Target sequence: MKKEEEFMLEAIADAKKNKHHFGAVVVKGEKIISKAGKRPVGDPRYHAETQAIMKATKKLKSKHLKDCVLYSTCEPCPMCFYMAWITHIPKIVYGASQKDAIKAGFEEIDVDDKELDKKSGNRIKLVKGVMKKECLELFEK

Starting binder sequence: QSRRERAAEAMERAGGNAERRFRAFLRELEVYKRTGNKRAYDRALRRLFDAYDDFSDDYYELIDDLPPAMRRSMERSQMRILAVILAQ

Computed backbone of the complex, before any changes:
């Protein structure tokens, strides 16, 4: 199993444990720095990615995450993409797409991270579709 | 006792606890398959999840102080347990 798949499985397990439809982890090298973890259920302000990023900056005592990779079970929304961008995360790996989340009934702005990256300086490598089937299963009860 | 020795000992304790919970869960899974007793199964799974999280958190906290062979061993153990958790 590839390392990217193993880290995505960790994001999936974190979501399942906390009964969320979304999970995220931040990785530096081969070390998981943070997981989204427990957060208020049903509060639209608390996304897995933002929680994982905020925890990572605290753990590393740094406002910038230049050597980190964000693993998210779903393509980051504009809020989460911006947080990755402003903290200088150079790579995002995700499973399900924003369109998949919209089809599943989640309220999302229909814009691709590829477009956001293009308009913000092409700073972030995007790897899509990692463990996508398992990530889509999180949208189910 | 050195920092590395303390890290290795802490890691062995966390891995041992996770392994004990894993074996206990597998026993309860077999009981659940025979009897349908979902309550005991759910409790065992929750305890395994908690032990896994502690094991994983300790691993990533201590990773820089662990010998490479131990890192590989702990990652294999983590992935084995995680695969069973996610299959539930």
């Amino acid at each position: 199993m590839k390392k990217e798949e193993e880290f995505m499985l960790e994001a999936i397990a974190d979501a399942k444990k906390n009964k969320h439809h979304f999970g995220a982890v931040v990785v530096k090298g081969e070390k998981i720095i943070s997981k989204a973890g427990k957060r208020p259920v049903g509060d639209p302000r608390y996304h897995a990615e933002t929680q994982a990023i905020m925890k990572a900056t605290k753990k590393l005592k740094s406002k910038h995450l230049k050597d980190c990779v964000l693993y998210s079970t779903c393509e980051p929304c504009p809020m989460c993409f911006y947080m990755a961008w402003i903290t200088h995360i150079p790579k995002i790996v995700y499973g399900a797409s924003q369109k998949d989340a919209i089809k599943a009934g989640f309220e999302e702005i229909d814009v691709d991270d590829k477009e956001l990256d293009k308009k913000s300086g092409n700073r972030i490598k995007l790897v899509k579709g990692v463990m996508k089937k398992e990530c889509l299963e999180l949208f189910e009860k | 006792q050195s920092r590395r020795e303390r890290a290795a000992e802490a890691m062995e304790r966390a891995g041992g606890n996770a392994e004990r919970r894993f074996r206990a869960f597998l026993r309860e899974l077999e009981v659940y398959k025979r009897t349908g007793n979902k309550r005991a199964y759910d409790r065992a799974l929750r305890r395994l999840f908690d032990a896994y999280d502690d094991f994983s958190d300790d691993y990533y906290e201590l990773i820089d102080d662990l010998p490479p062979a131990m890192r590989r061993s702990m990652e294999r153990s983590q992935m084995r347990i995680l695969a069973v958790i996610l299959a539930q």

The target is an archaeal tRNA(adenine(34)) deaminase, or possibly one domain of it, and the binder is an 88-residue minibinder. The binder's second and third helices meet a target helix running from Lys3 to Lys17, along with strand residues Lys31, Ile32 and Lys35 and the helical Lys59. Every structure and outcome here is a computer prediction, not a measurement.

Each variant is made from and compared with the current lead, initially the starting design. Changes always refer to the binder.

## Variant 1: positions 63 and 82

Which way does predicted affinity move with I63R and L82D?

Result: Sharply downward, and the starting design remains the lead. Ile63, in the second helix, rests against target Lys31, and Leu82, in the third, against target Leu9. The variant has no reliable modelled placement. Putting charges at these nonpolar contacts is a plausible cause, but neither change can be blamed alone.

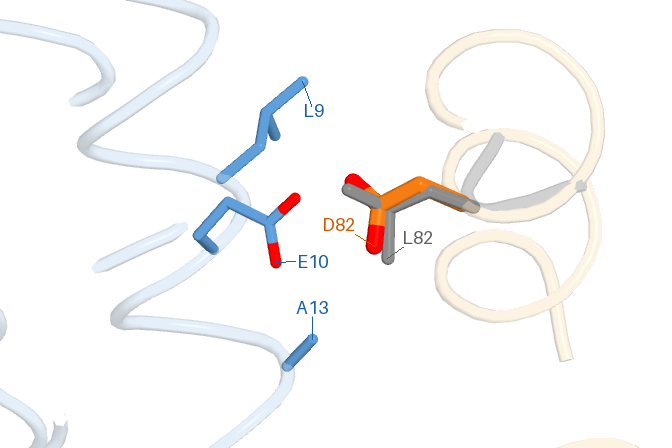
L82D is overlaid on the earlier design's pose near target Leu9, Glu10 and Ala13, with the old side chain gray, the new one orange and target residues blue. These views use one predicted model apiece and draw its polar contacts as dashes; the text counts only contacts that most of the models share.

## Variant 2: position 79

Does M79R raise, lower or preserve predicted binding?

Result: It raises it greatly, and this variant becomes the current lead. Met79, in the third helix, only leans on target Glu6, whereas arginine forms a salt bridge with it. Pairing opposite charges probably explains much of the gain. Binder Arg71 also gains a salt bridge to target Glu30, and binder Leu86 reaches target Ile12.

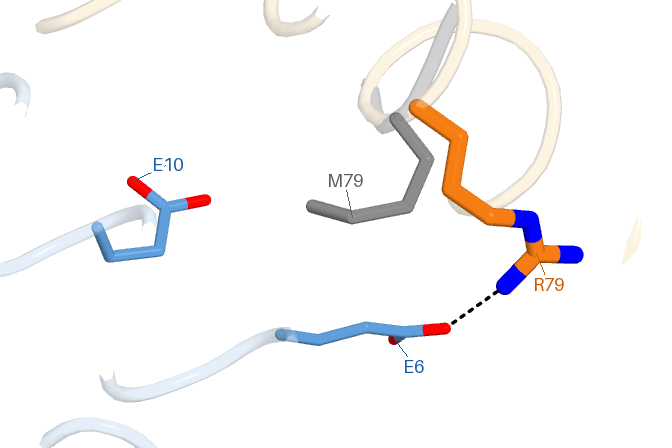
M79R is shown with target Glu6 and Glu10.

## Variant 3: position 46

Is R46Q likely to hurt the modelled interaction?

Result: No, it stays about the same, and the change is not kept. Arg46, in the second helix, has no lasting contact with the target, and glutamine only grazes target Lys17. The charge here seems to matter little.

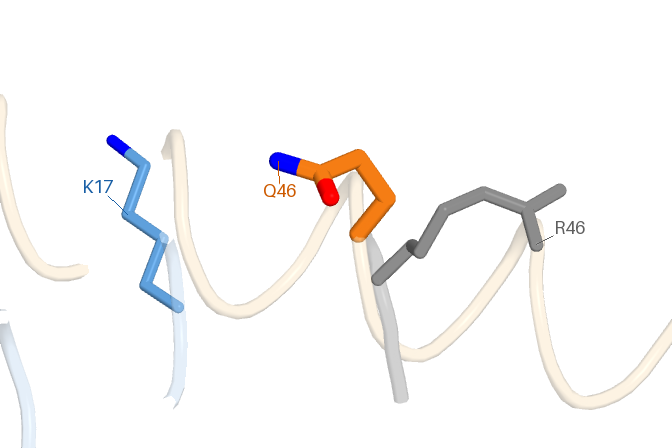
R46Q is shown with target Lys17.

## Variant 4: positions 63 and 78

Is the variant with I63M and Q78R a predicted downgrade?

Result: No, an upgrade, and both changes join the current lead. Flexible Met63 keeps isoleucine's contact with target Lys31 and extends to Glu30. In the third helix, Gln78 only brushes target Glu10, while arginine forms salt bridges with Glu6 and Glu10. Binder Ser56 gains a hydrogen bond to target Glu10 and binder Asp57 a salt bridge to target Lys35, though binder Leu82 loosens. This variant alone cannot divide the credit.

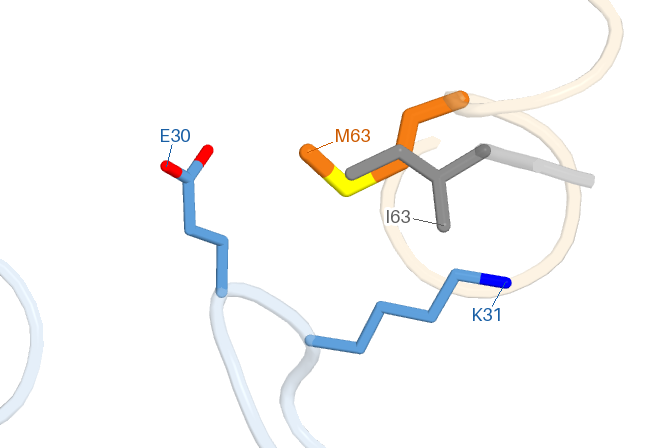
I63M is shown with target Glu30 and Lys31.

## Variant 5: position 53

Where does D53L take the predicted affinity?

Result: Far down, so the lead stands. Asp53, in the second helix, forms salt bridges with target Lys17 and Lys35. Leucine still touches Lys17 but cannot pair with a charge, and binder Leu86 loses contact with target Ile12 and its hydrogen bond to Lys16. The salt bridges apparently outweigh any repulsion between Asp53 and the nearby target Asp14.

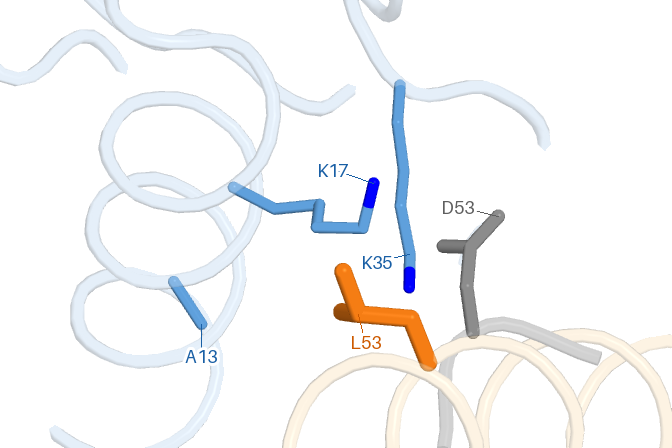
D53L is shown with target Ala13, Lys17 and Lys35.

## Variant 6: position 85

Does I85V strengthen, weaken or preserve computed binding?

Result: It roughly preserves it, and Ile85 stays. Neither side chain holds a steady target contact from this spot near the end of the third helix, so trimming one carbon probably has little to disturb.

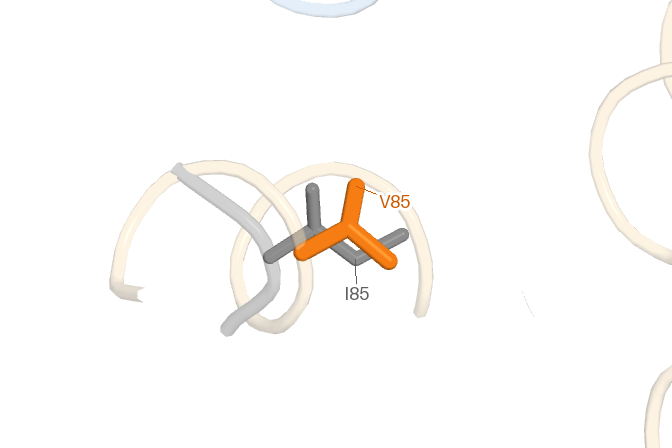
I85V is shown with no target residue close enough to draw.

## Variant 7: position 57

Should D57Y be expected to hurt the interaction?

Result: No, predicted binding is about level, and the lead is unchanged. Asp57, in the second helix, forms a salt bridge with target Lys35. Tyrosine instead lies against target Ser34 and Lys35 and hydrogen-bonds to the Lys35 backbone. One way of holding the strand may simply substitute for another.

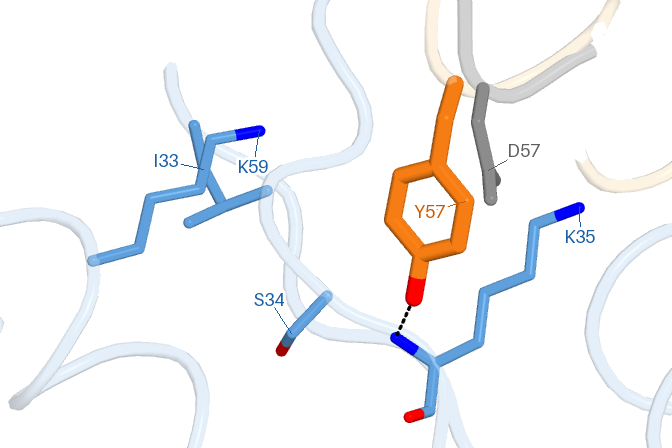
D57Y is shown with target Ile33, Ser34, Lys35 and Lys59.

## Variant 8: position 60

Does Y60D count as a downgrade in the prediction?

Result: Yes, and it is dropped. Tyr60, in the second helix, spreads across target Phe7, Lys31 and Ile32, while the short aspartate reaches only Ile32. Binder Ser56 and Asp57 also lose their bonds to the target. The loss of tyrosine's broad coverage is a likely cause.

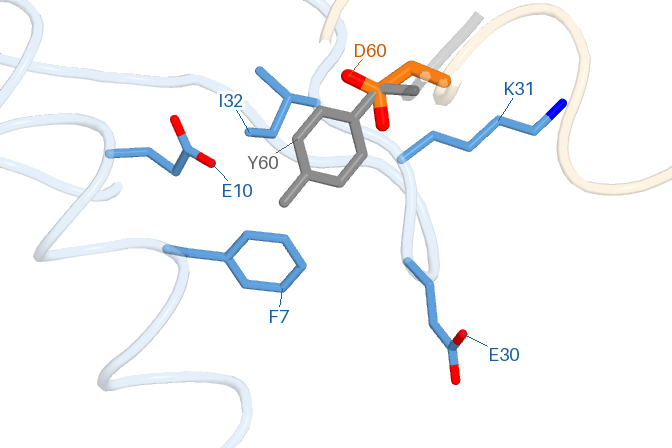
Y60D is shown with target Phe7, Lys31 and Ile32.

## Variant 9: position 78

In which direction does R78L move the modelled affinity?

Result: Hardly anywhere, and Arg78 stays. Leucine gives up the salt bridges to target Glu6 and Glu10 and finds no stable contact, while binder Leu82 settles back against target Leu9 and Glu10. Either the bridges contribute little or that packing offsets their loss.

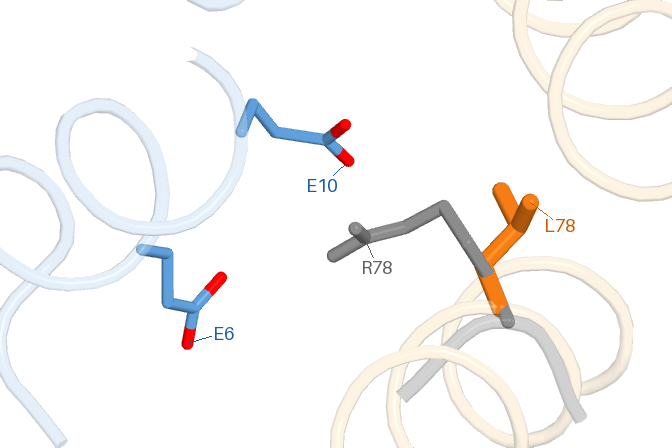
R78L is shown with target Glu6 and Glu10.

## Variant 10: position 49

Does F49W raise, lower or maintain predicted binding?

Result: It lowers it, so Phe49 stays. Both rings lie against target Ala13, Lys16 and Lys17 from the second helix, so their own contacts do not explain the drop. Binder Leu86, however, loses its contact with target Ile12 and its hydrogen bond to Lys16, suggesting that the larger ring displaces its neighbors.

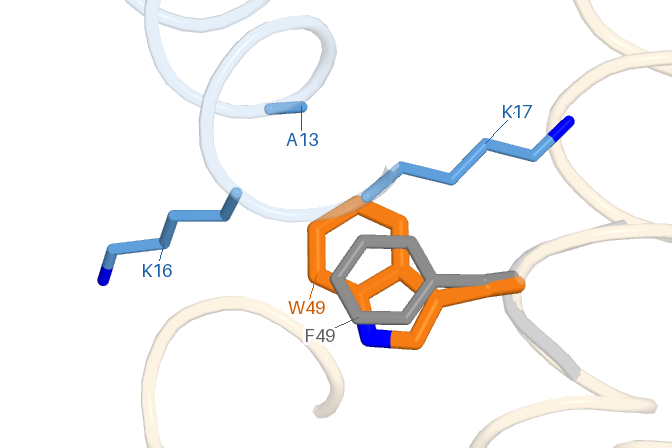
F49W is shown with target Ala13, Lys16 and Lys17.

## Variant 11: position 60

Is Y60F likely to harm the computed interaction?

Result: Yes, and the lead keeps tyrosine. Phenylalanine lacks only the hydroxyl, yet it retains target Ile32 while losing Phe7 and Lys31. An aromatic ring alone appears insufficient. The hydroxyl may help position the ring, though no specific bond accounts for this.

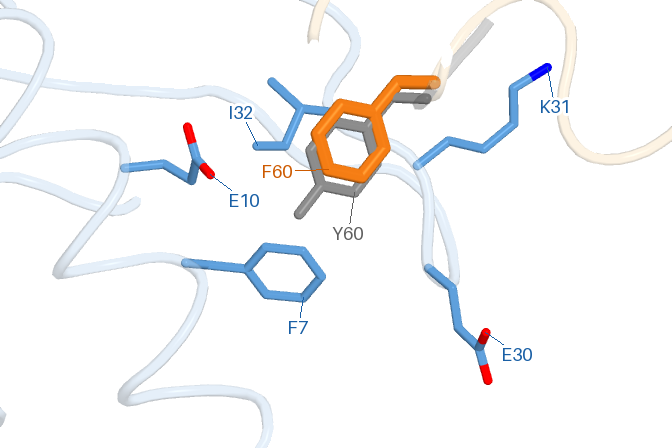
Y60F is shown with target Phe7, Lys31 and Ile32.

## Variant 12: position 78

Is R78Q a predicted step down from the current lead?

Result: No, essentially a lateral move, and it is not adopted. The salt bridges to target Glu6 and Glu10 give way to a faint touch on Glu10, and binder Leu82 again packs more closely. Because this undoes half of variant 4 at no clear cost, I63M probably supplies most of that gain.

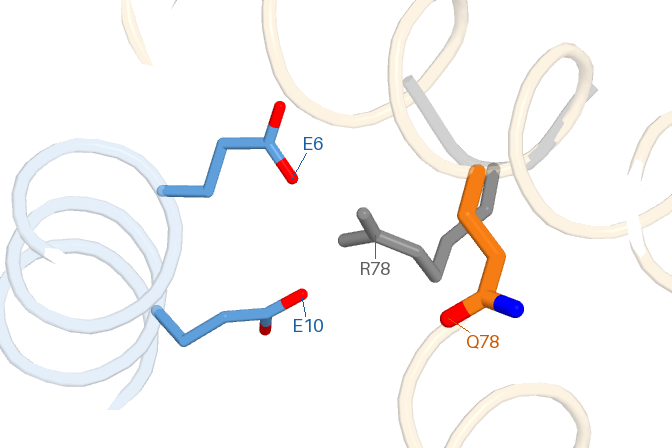
R78Q is shown with target Glu6 and Glu10.

## Variant 13: position 82

Which way does expected affinity go with L82Y?

Result: Steeply down, and the lead stands. Leu82 sits only lightly against target Leu9, Glu10 and Ala13, yet with tyrosine no dependable complex is predicted. The space may suit a medium nonpolar side chain and exclude a bulky, polar-tipped ring, which would also fit the loss in variant 1.

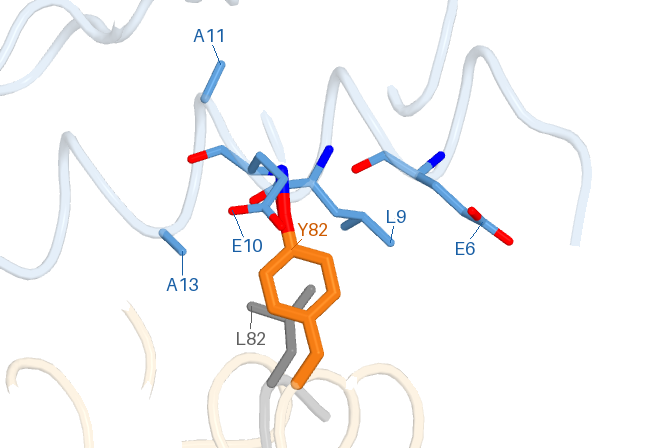
L82Y is shown with target Leu9, Glu10 and Ala13.

## Variant 14: positions 60 and 77

Do Y60D and S77A together raise, lower or preserve modelled binding?

Result: They lower it, and neither is kept. Asp60 again holds target Ile32 but loses Phe7 and Lys31. Position 77, in the third helix, makes no sustained contact as serine or alanine. Since Y60D alone gives a similar drop, it is the probable cause.

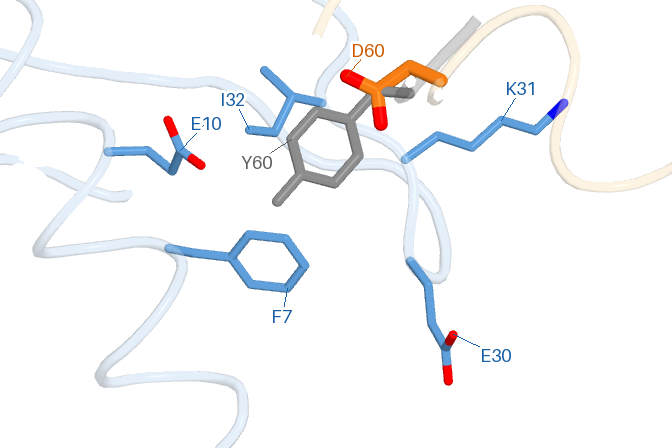
Y60D is shown with target Phe7, Lys31 and Ile32.

## Variant 15: position 86

Is L86A expected to hurt the interaction?

Result: No, predicted binding improves greatly, making this the current lead. Leu86, near the end of the third helix, touches target Leu9, Ile12 and Ala13. Alanine keeps only Leu9 and the backbone hydrogen bond to target Lys16. However, binder Ile85 now meets target Ala13, and binder Leu82 meets target Leu9 and Glu10. The smaller side chain may let the helix seat more closely, outweighing lost contacts from binder Ser56 and Asp57 and between binder Tyr60 and target Phe7.

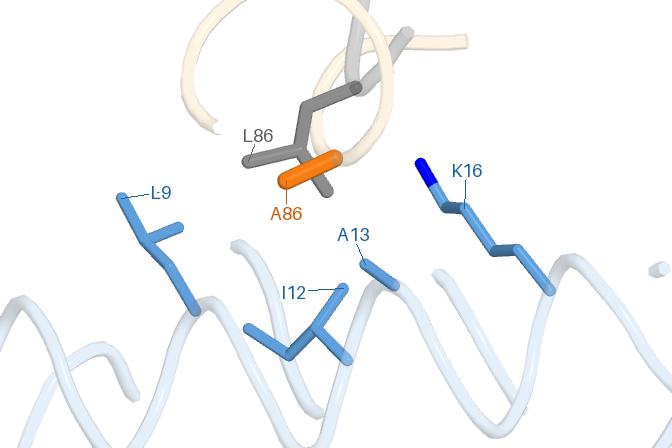
L86A is shown with target Leu9, Ile12, Ala13 and Lys16.

## Variant 16: positions 49 and 52

Should the variant with F49E and Y52H be considered a predicted downgrade?

Result: Yes, a large one, and both changes are dropped. Glu49 keeps target Lys17 but loses phenylalanine's contacts with Ala13 and Lys16. Nearby, Tyr52 lies against and hydrogen-bonds to target Glu10, which the shorter histidine only skims. Binder Asp53 and Ile85 also lose packing. Either change, or both, could be responsible.

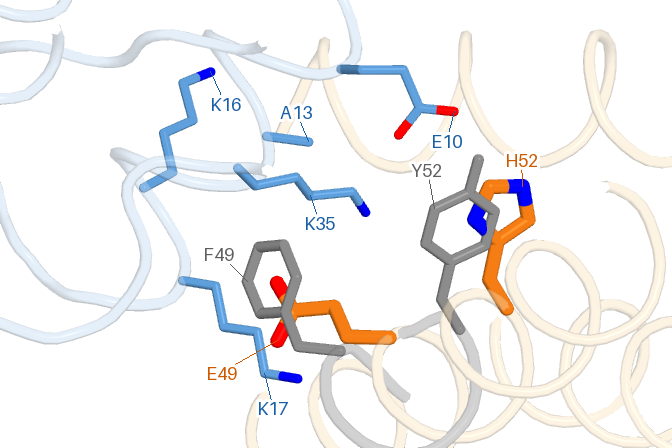
F49E and Y52H are shown with target Glu10, Ala13, Lys16 and Lys17.

## Variant 17: position 28

Where does computed affinity move with E28Q?

Result: It stays roughly put, as does the lead. Position 28 is in the first helix, and neither residue engages the target consistently, which likely explains why removing the charge matters so little.

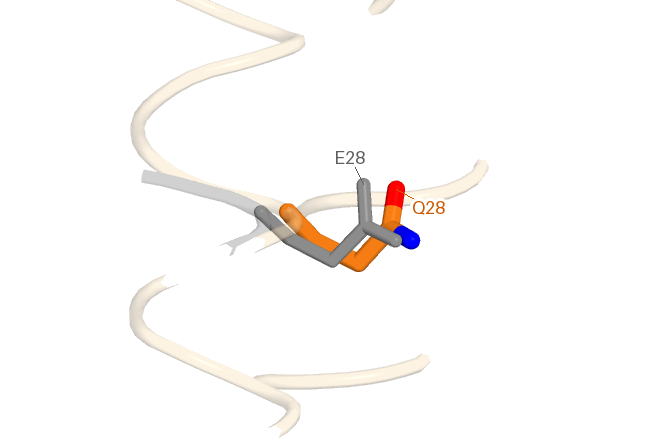
E28Q is shown with no target residue near enough to draw.

## Variant 18: positions 75 and 85

Do E75Q and I85P increase, decrease or preserve predicted binding?

Result: They decrease it severely, so the lead stands. Glu75, in the third helix, forms a salt bridge with target Lys3 while lying near the like-charged Glu6, and Ile85 rests on target Ala13. The variant finds no trustworthy binding position. Glutamine lacks the charge and proline tends to break helices, but their effects cannot be separated here.

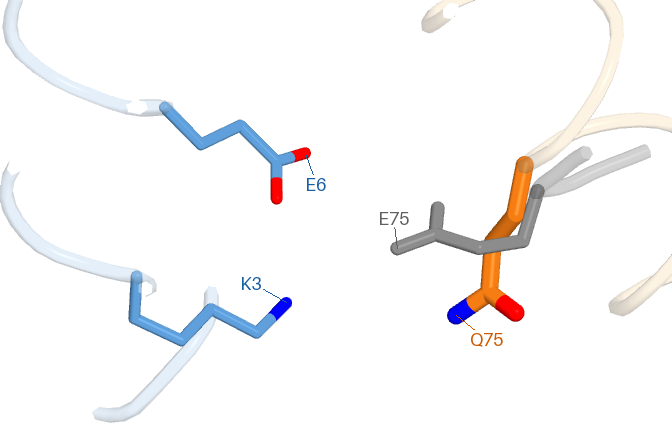
E75Q is overlaid on the earlier design's pose near target Lys3 and Glu6.

## Variant 19: position 60

Is Y60V likely to hurt the modelled interaction?

Result: Yes, and Tyr60 stays. In this lead tyrosine covers target Lys31 and Ile32, while the smaller valine keeps only Lys31. Like aspartate and phenylalanine, it covers less of the strand, which probably explains the loss.

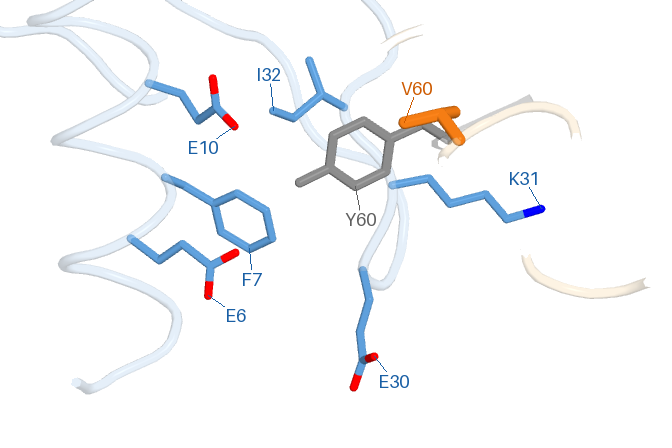
Y60V is shown with target Lys31 and Ile32.

## The overall best design

Variant 15, carrying I63M, Q78R, M79R and L86A, is predicted to bind far better than the starting design, with a confidently modelled interface.

Final binder sequence: QSRRERAAEAMERAGGNAERRFRAFLRELEVYKRTGNKRAYDRALRRLFDAYDDFSDDYYELMDDLPPAMRRSMERSRRRILAVIAAQ

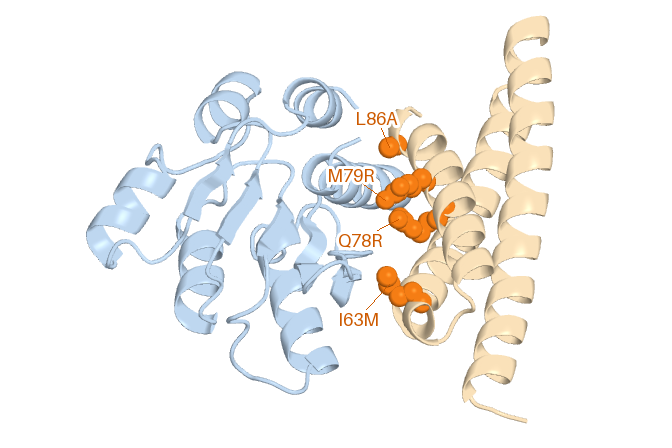
The final complex shows the target in pale blue and the binder in pale orange, with side chains that differ from the start as orange spheres.

## What the target wants from a binder

The predictions favor matched charges at particular spots: binder Arg79 against target Glu6, and binder Asp53 between target Lys17 and Lys35. Binder Asp50, Glu61, Asp64 and Glu75 also pair with target lysines, though none is tested alone. Not every salt bridge seems needed, since positions 57 and 78 accept uncharged replacements.

Along the target's helix, the predictions favor closely fitted side chains: Phe49 over Ala13, Lys16 and Lys17, Leu82 by Leu9 and Glu10, and a small alanine at 86. Binder Tyr52 holds target Glu10, but its separate worth is untested. Around target Lys31 and Ile32, they favor tyrosine specifically at binder position 60 and probably methionine at 63.

They argue against extra bulk at 49, 82 or 86, removing the charge at 53, and replacing Tyr60. Charges at 63 and 82, the F49E and Y52H pair, and E75Q with a proline at 85 also fare badly, though only as combinations. The changes tried at 28 and 46 offer no predicted gain.